Interviewer: The target is a fluoroacetyl-CoA-specific thioesterase-like domain-containing protein from Eubacteriales, with this sequence: MENKTASKTIRVEEEQLACAMGSGSLFVLATPAVAALMEGAAAQLAQELLSSDELTTVGTQISIEHTSPTPLGAEVTAVARLVKTDGRFFYFDVSASDKKGEIAKGTHTRVSVKAVKFQDKADSKFDEV

The starting binder is a nanobody: EVQLVESGGGLVQPGGSLTLSCAASGSLAGITYPAWYRQAPGKKRELVAGINKEGVLYYMDSVKGRFTISRDNAKNSVYLQMNSLRAEDTAVYYCAAVYVDEGFRRTRYWGQGTLVTVSS

Predicted structure:
């Protein structure tokens, strides 16, 4: 179970550029978009590891270092690697690369929840007393 | 809300030049970036050039050195100077204005398009 991996690959679209996301001013792949791709790979891996169709995972932490820019139209691959599990918690190393090499690395934590019950609690969070 | 009207398209020979203009009904000063897109028959619409509010420029690789985007905030207008035109530049060209609000919601306003035909 430990050291299992999953990956996700995208081609950078204009909606993922920093200027288009409002996270920065340049026409380069935005750091939050890299984080979202890495989380997506980890969520995919976590879902494959769950023992019940009632379960899913939700993210509780992500920390990345984005060290290389990627332009519009380039391919980016994120990889999530399971480091350990601890009860309902899944701990990942995450990375992303383009054809010139690694562009980001970091860590990510997810927790398993009952999907319908968790959604119901979120939907009712601001219900009147 | 911003309304956009393009002009300046037409028929041109290979190697020729055209200037596209885009007039906006609302202020471009608040827009995150204006941009030019194009769509050739049977192809997806693609970002050709953009200019952010700090004046940082984007060009797709195939037009670098041939096309120049500019803006005139006083005239509330955006321009695309197209030089050394090639048959593959034939497309409908769209002006767009991208606004990203304080809640990080993106809205894109489109013009009606102007046809550029480069005949060989």
């Amino acid at each position: 179970m430990e050291n299992k991996t999953a990956s996700k690959t995208i081609r950078v679209e204009e909606e993922q550029l920093a200027c288009a996301m409002g996270s920065g001013s340049l026409f380069v792949l935005a750091t939050p978009a890299v984080a979202a791709l890495m989380e997506g790979a980890a969520a995919q891996l976590a879902q494959e590891l769950l023992s019940s169709d009632e379960l899913t995972t939700v993210g509780t932490q992500i920390s990345i270092e984005h060290t290389s820019p990627t332009p519009l139209g380039a391919e980016v691959t994120a990889v999530a690697r399971l480091v350990k599990t601890d009860g309902r918690f899944f701990y990942f190393d995450v990375s992303a690369s383009d054809k010139k090499g690694e562009i980001a690395k970091g860590t990510h934590t997810r927790v398993s929840v009952k999907a319908v019950k968790f959604q119901d609690k979120a939907d009712s969070k601001f219900d009147e007393v | 809300e911003v309304q956009l009207v393009e002009s300046g398209g037409g028929l041109v020979q290979p190697g020729g030049s055209l200037t596209l203009s885009c007039a906006a009904s609302g202020s471009l000063a608040g827009i995150t970036y204006p941009a030019w897109y194009r769509q050739a028959p049977g192809k997806k619409r693609e970002l050709v050039a953009g200019i952010n509010k700090e004046g940082v420029l984007y060009y797709m690789d195939s037009v670098k050195g041939r096309f120049t985007i500019s803006r005139d905030n006083a005239k509330n207008s955006v321009y695309l100077q197209m030089n050394s035109l090639r048959a593959e530049d034939t497309a409908v060209y769209y002006c767009a204005a991208v606004y990203v609000d304080e809640g990080f919601r993106r809205t894109r306003y489109w013009g009606q398009g102007t046809l550029v035909t480069v005949s060989s």

How does it sit?

Designer: It covers the target's helical residues Glu14, Glu15, Cys19 and Ala20 and loop residues Gly22, Ser25, Leu26, Phe27 and Leu72, using its three CDR loops and part of its framework. Numbering runs sequentially along each chain, without an antibody scheme. All structures and binding effects here are computed estimates, untested by experiment.

Interviewer: The first step is Tyr58→Ile in CDR2, where the tyrosine rests against the target's Phe27 and Leu72. What happens?

Designer: It scores far below the starting design, with no reliable binding pose. Isoleucine is hydrophobic too, but its short, branched side chain probably cannot replace a broad aromatic face.

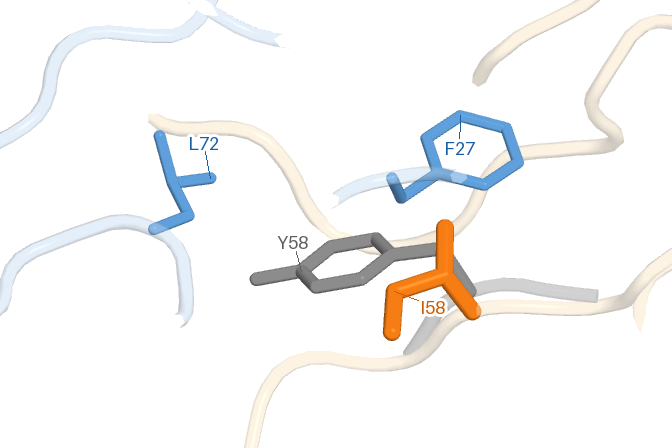
Tyr58→Ile overlaid on the earlier pose, with the old side chain gray, the new one orange, and target Phe27 and Leu72 blue. Here and below, any dashes link polar atoms that lie close in one sampled model; a bond that most other predictions lack is treated as absent in the text.

Interviewer: In CDR1, Tyr33 lies against the target's Cys19, Ala20 and Phe27. What about Tyr33→Lys?

Designer: That scores far below the incumbent, and its placement is uncertain. Putting a flexible, charged chain on this largely nonpolar patch likely sacrifices the ring's fit.

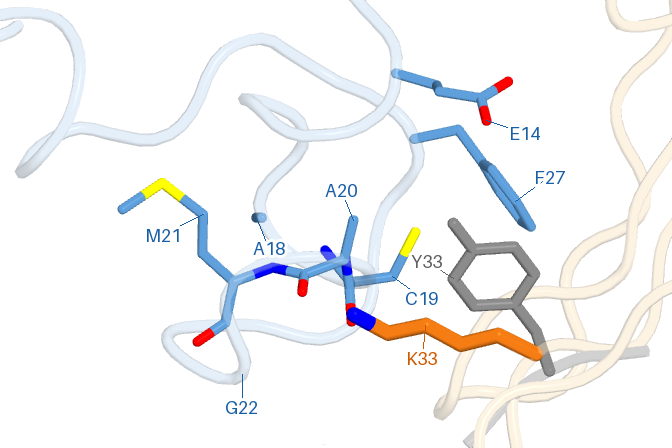
Tyr33→Lys overlaid on the earlier pose, near target Cys19, Ala20 and Phe27.

Interviewer: And Phe104→Gln, where the CDR3 ring covers the target's Gly22?

Designer: The variant scores far below the incumbent and finds no convincing pose. Glycine leaves backbone exposed for a flat ring to lie on, which polar glutamine may do poorly.

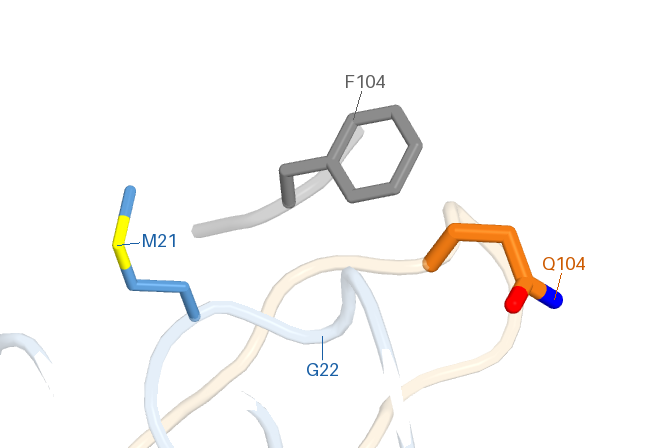
Phe104→Gln overlaid on the earlier pose, beside target Met21 and Gly22.

Interviewer: Also in CDR3, Val100 touches the target's Ala20 and Gly22. How does Val100→Asn fare?

Designer: It scores far below the incumbent, without a dependable pose. Asparagine is similar in size, so the likely cost is a polar amide in a spot suited to nonpolar contact.

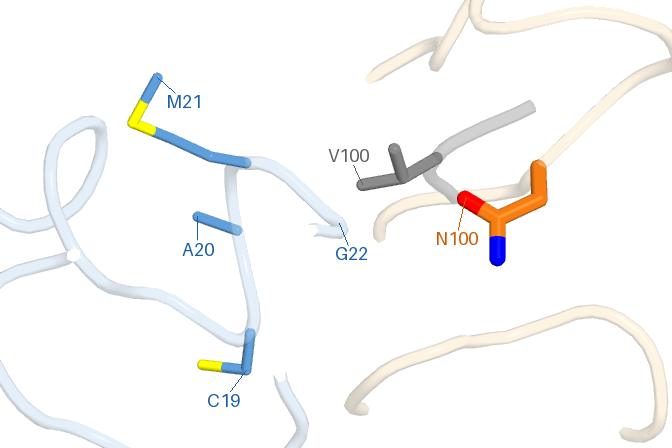
Val100→Asn with target Cys19, Ala20, Met21 and Gly22.

Interviewer: Gly50 in CDR2 just grazes the target's Phe27. What does Gly50→Glu do?

Designer: This change scores far below the incumbent and leaves the docking unresolved. There may be little room for a side chain here, especially a charged one.

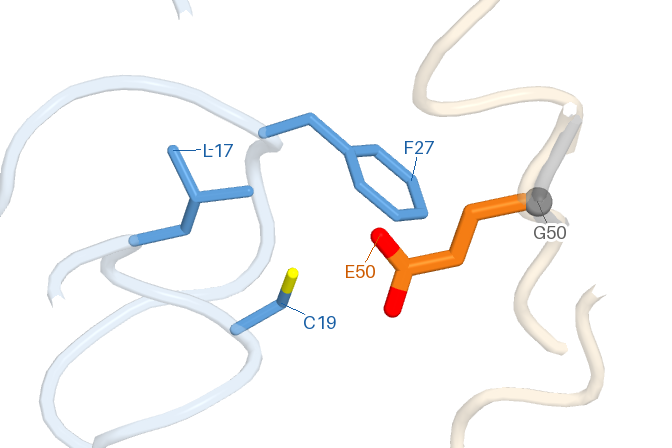
Gly50→Glu overlaid on the earlier pose, near target Leu17, Cys19 and Phe27.

Interviewer: Glu54→Arg reverses a CDR2 charge that only brushes the target's Ser25. The result?

Designer: It scores far below the incumbent, and no trustworthy pose emerges. So faint a contact doesn't explain the drop, though altered charge or added bulk could disturb the loop.

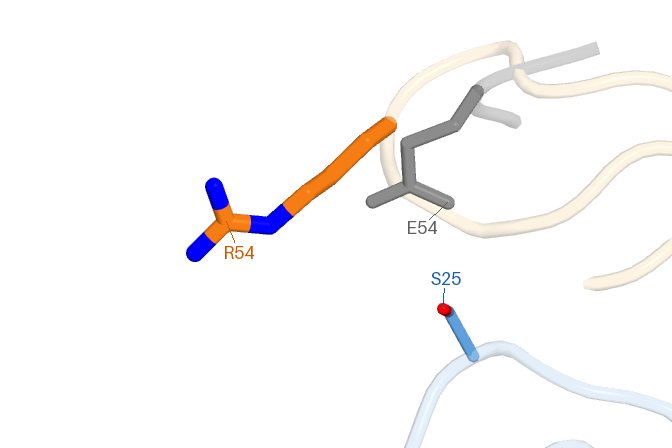
Glu54→Arg beside target Ser25.

Interviewer: Tyr33→Phe removes the hydroxyl from the CDR1 ring that meets the target's Cys19, Ala20 and Phe27. How does that compare?

Designer: Phenylalanine scores far below the incumbent, with no settled pose. A ring alone seems insufficient, which suggests a polar role for the hydroxyl.

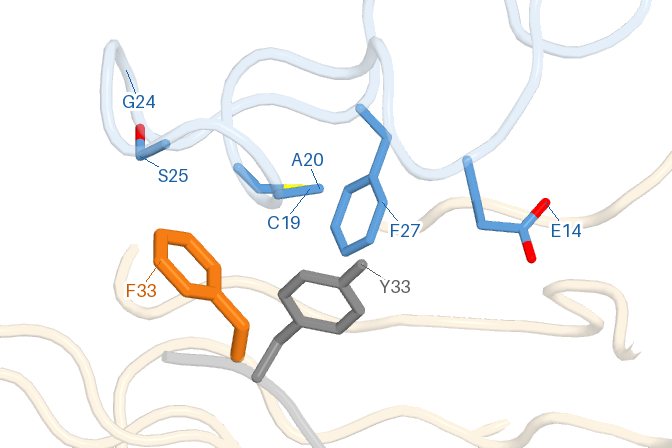
Tyr33→Phe among target residues including Glu14, Cys19, Ala20 and Phe27.

Interviewer: What about Val100→Leu, at the CDR3 contact with the target's Ala20 and Gly22?

Designer: It scores below the incumbent, a smaller drop than with asparagine, though its pose is also uncertain. Staying nonpolar probably helps, but compact valine appears to fit better.

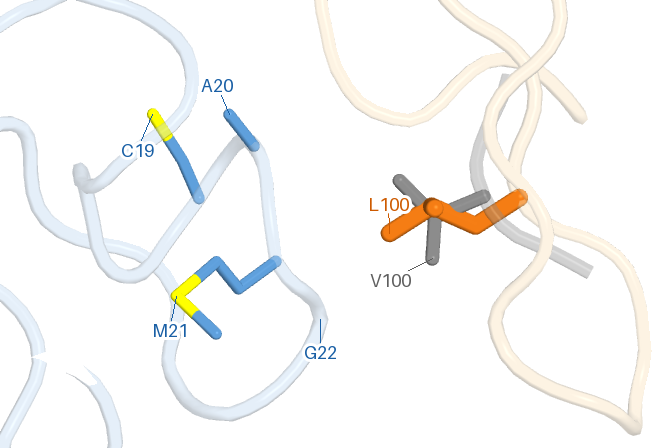
Val100→Leu with target Cys19, Ala20, Met21 and Gly22.

Interviewer: Arg108 in CDR3 forms a salt bridge with the target's Glu14. What comes of Arg108→Lys?

Designer: Lysine scores above the incumbent and is carried forward. It pairs with both Glu14 and Glu15 on the target. Its smaller charged tip may fit more easily beside this acidic helix, although the added bridge need not be the cause.

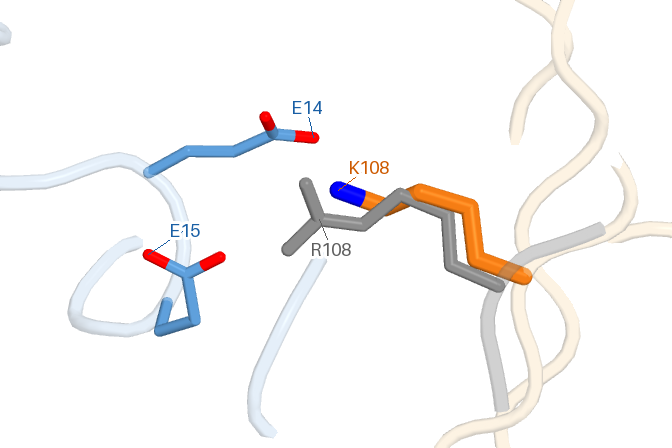
Arg108→Lys beside target Glu14 and Glu15.

Interviewer: Leu28 in CDR1 has no consistent contact with the target. And Leu28→Ile?

Designer: The two score about level, so leucine stays. Isoleucine makes no lasting contact either. The binder's Lys108 loses its bridge to target Glu15, suggesting that this bridge matters little.

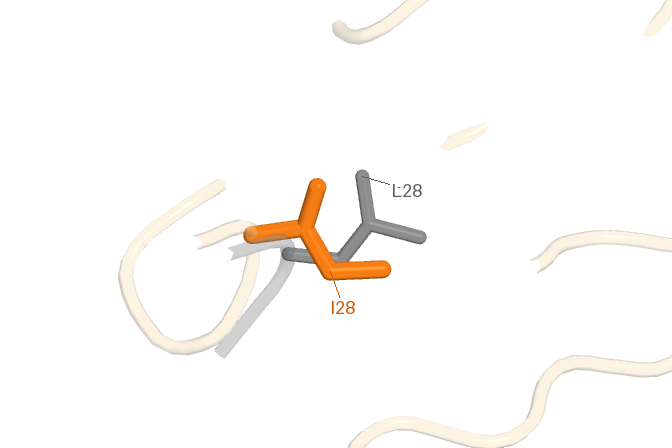
Leu28→Ile, with no target residue close enough to draw.

Interviewer: Phe104→Gly removes the CDR3 side chain lying over the target's Gly22. Where does that land?

Designer: It scores far below the incumbent and cannot be placed reliably. Together with the glutamine result, this points to a need for the ring's broad surface, though glycine may also loosen the loop.

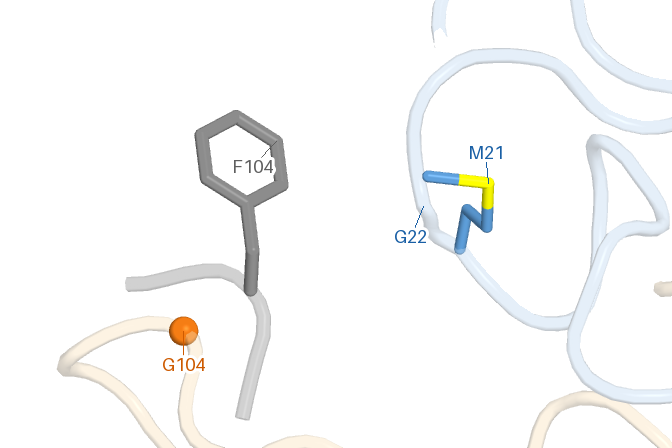
Phe104→Gly overlaid on the earlier pose, beside target Met21 and Gly22.

Interviewer: In CDR1, Thr32 lightly touches the target's Cys19. What follows from Thr32→Asn?

Designer: This step scores above the incumbent, so Asn32 joins Lys108. The asparagine skims the target's Cys19 and Gly22. Elsewhere, binder Val100 gains contact with target Met21, while Lys108 loses its bridge to target Glu15. The benefit may come from a small shift in how the loops sit.

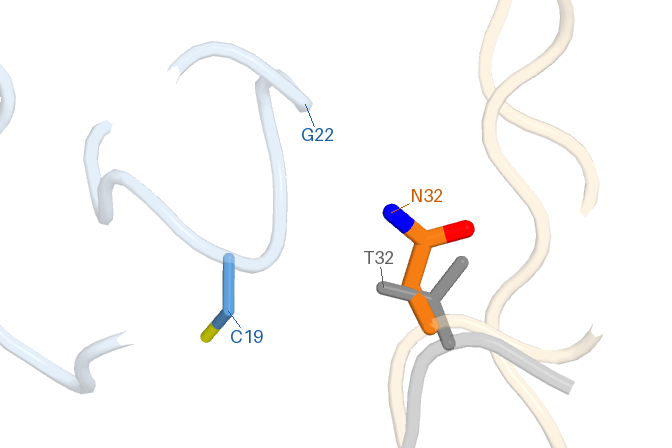
Thr32→Asn with target Cys19 and Gly22.

Interviewer: Pro34, also in CDR1, makes no sustained target contact. How does Pro34→Val do?

Designer: It scores above the incumbent and is kept as well. Valine has no steady partner on the target either, so contacts don't explain the gain. Releasing proline's backbone constraint might help position the neighboring Tyr33.

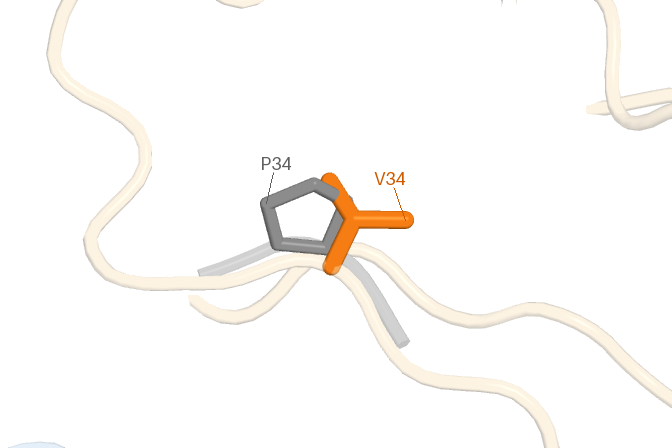
Pro34→Val, with no target residue near enough to show.

Interviewer: And Ala29→Ser, at another CDR1 position without regular target contact?

Designer: Serine scores about the same as the incumbent, and alanine remains. The added hydroxyl finds no lasting target partner, which probably makes it immaterial.

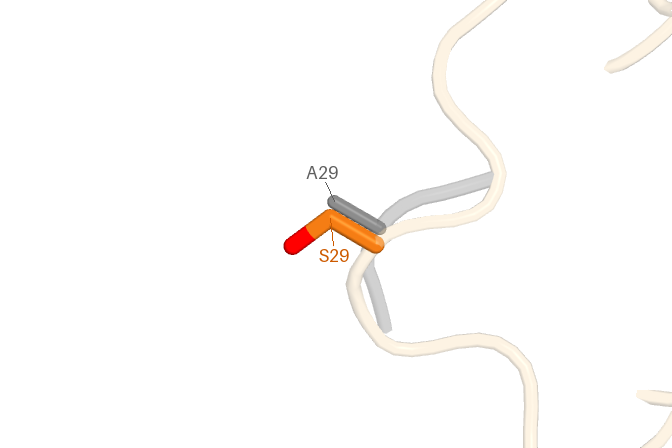
Ala29→Ser, with no target residue within drawing range.

Interviewer: Gly50→Phe puts a ring where CDR2 scarcely reaches the target's Phe27. What happens?

Designer: The variant scores far below the incumbent. The ring meets the target's Glu14, Leu17, Phe27 and Leu72, but binder Leu47 loses contact with target Glu14 and Leu72, and binder Glu54 loses a hydrogen bond to target Ser25. The bulk seems to make its own contacts by displacing others.

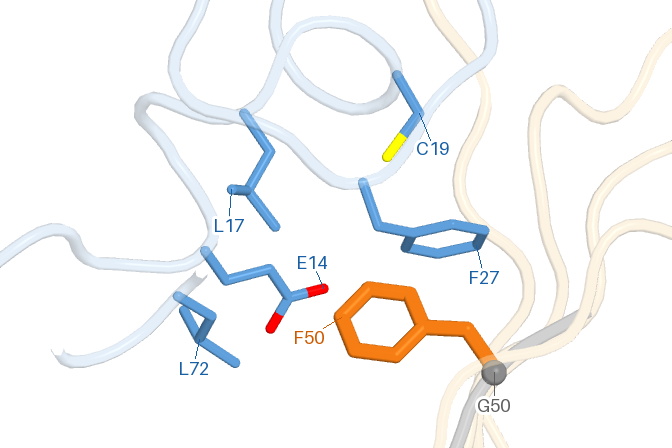
Gly50→Phe among target Glu14, Leu17, Cys19, Phe27 and Leu72.

Interviewer: What about Tyr58→Trp, where CDR2 leans on the target's Phe27 and Leu72?

Designer: It scores roughly even with the incumbent, which keeps its tyrosine. Tryptophan touches the same residues. Given the isoleucine result, an aromatic face appears to matter more than which ring supplies it.

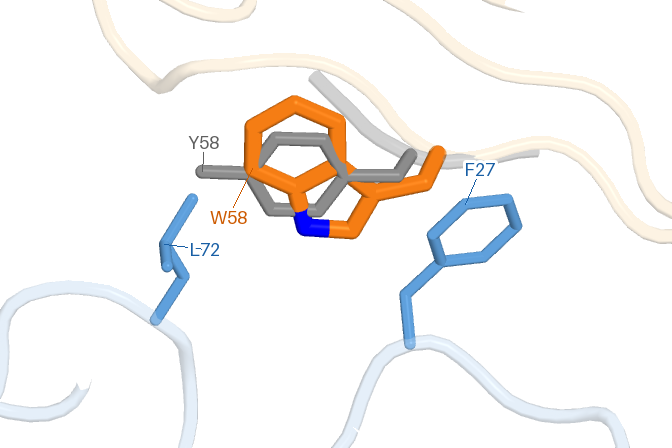
Tyr58→Trp with target Phe27 and Leu72.

Interviewer: Lys108→Val removes the CDR3 charge paired with the target's Glu14. How does it compare?

Designer: It scores neither clearly above nor below the incumbent, so lysine stays. Valine makes no persistent target contact. Binder Arg106 now bridges to target Glu14, giving up its contact with Glu15 and its hydrogen bond to the Ala20 backbone. That handover may compensate, and the earlier gain from lysine may partly reflect losing arginine's bulk.

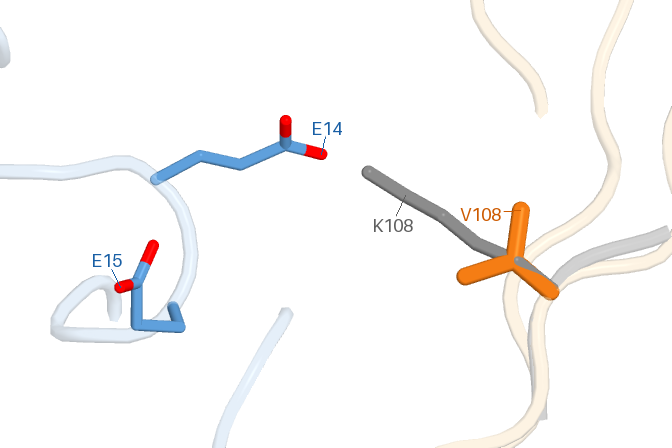
Lys108→Val beside target Glu14 and Glu15.

Interviewer: Which design is best overall?

Designer: The one carrying Thr32→Asn, Pro34→Val and Arg108→Lys. It scores far above the start, with moderate confidence in its predicted interface. Its sequence is: EVQLVESGGGLVQPGGSLTLSCAASGSLAGINYVAWYRQAPGKKRELVAGINKEGVLYYMDSVKGRFTISRDNAKNSVYLQMNSLRAEDTAVYYCAAVYVDEGFRRTKYWGQGTLVTVSS

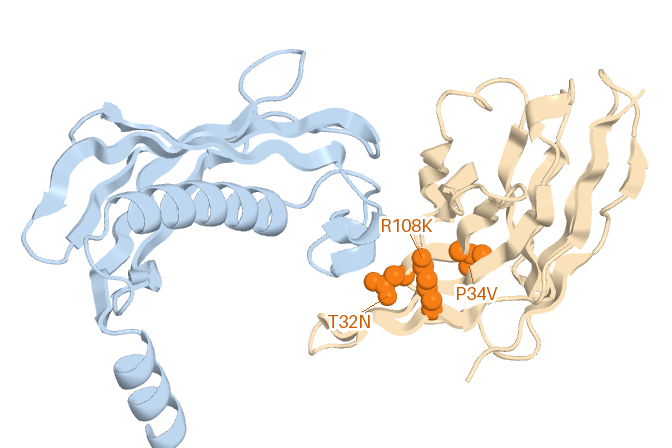
The whole final complex, with the target pale blue, the binder pale orange and the changed side chains as orange spheres.

Interviewer: What does this target want from a binder?

Designer: The predictions favor aromatic faces on its nonpolar patches and exposed backbone. That means tyrosine or tryptophan at binder position 58 against target Phe27 and Leu72, Phe104 over target Gly22, and Tyr33 against target Cys19, Ala20 and Phe27. In the final model Tyr33 also hydrogen-bonds to target Glu14, which may explain why phenylalanine cannot substitute. Compact, nonpolar Val100 suits target Met21 and Gly22.

Around these, the modeled interface gives target Glu14 a hydrogen bond from binder Tyr37 and a positive partner, either Lys108 or Arg106, while binder Asn52 and Glu54 hydrogen-bond to target Ser25. Asn32 and Val34 are favored in CDR1, probably for indirect reasons.

On the binder, the predictions argue against large side chains at Gly50, arginine at 54, a polar or longer residue at 100, and losing the hydroxyl at 33 or the rings at 33, 58 and 104.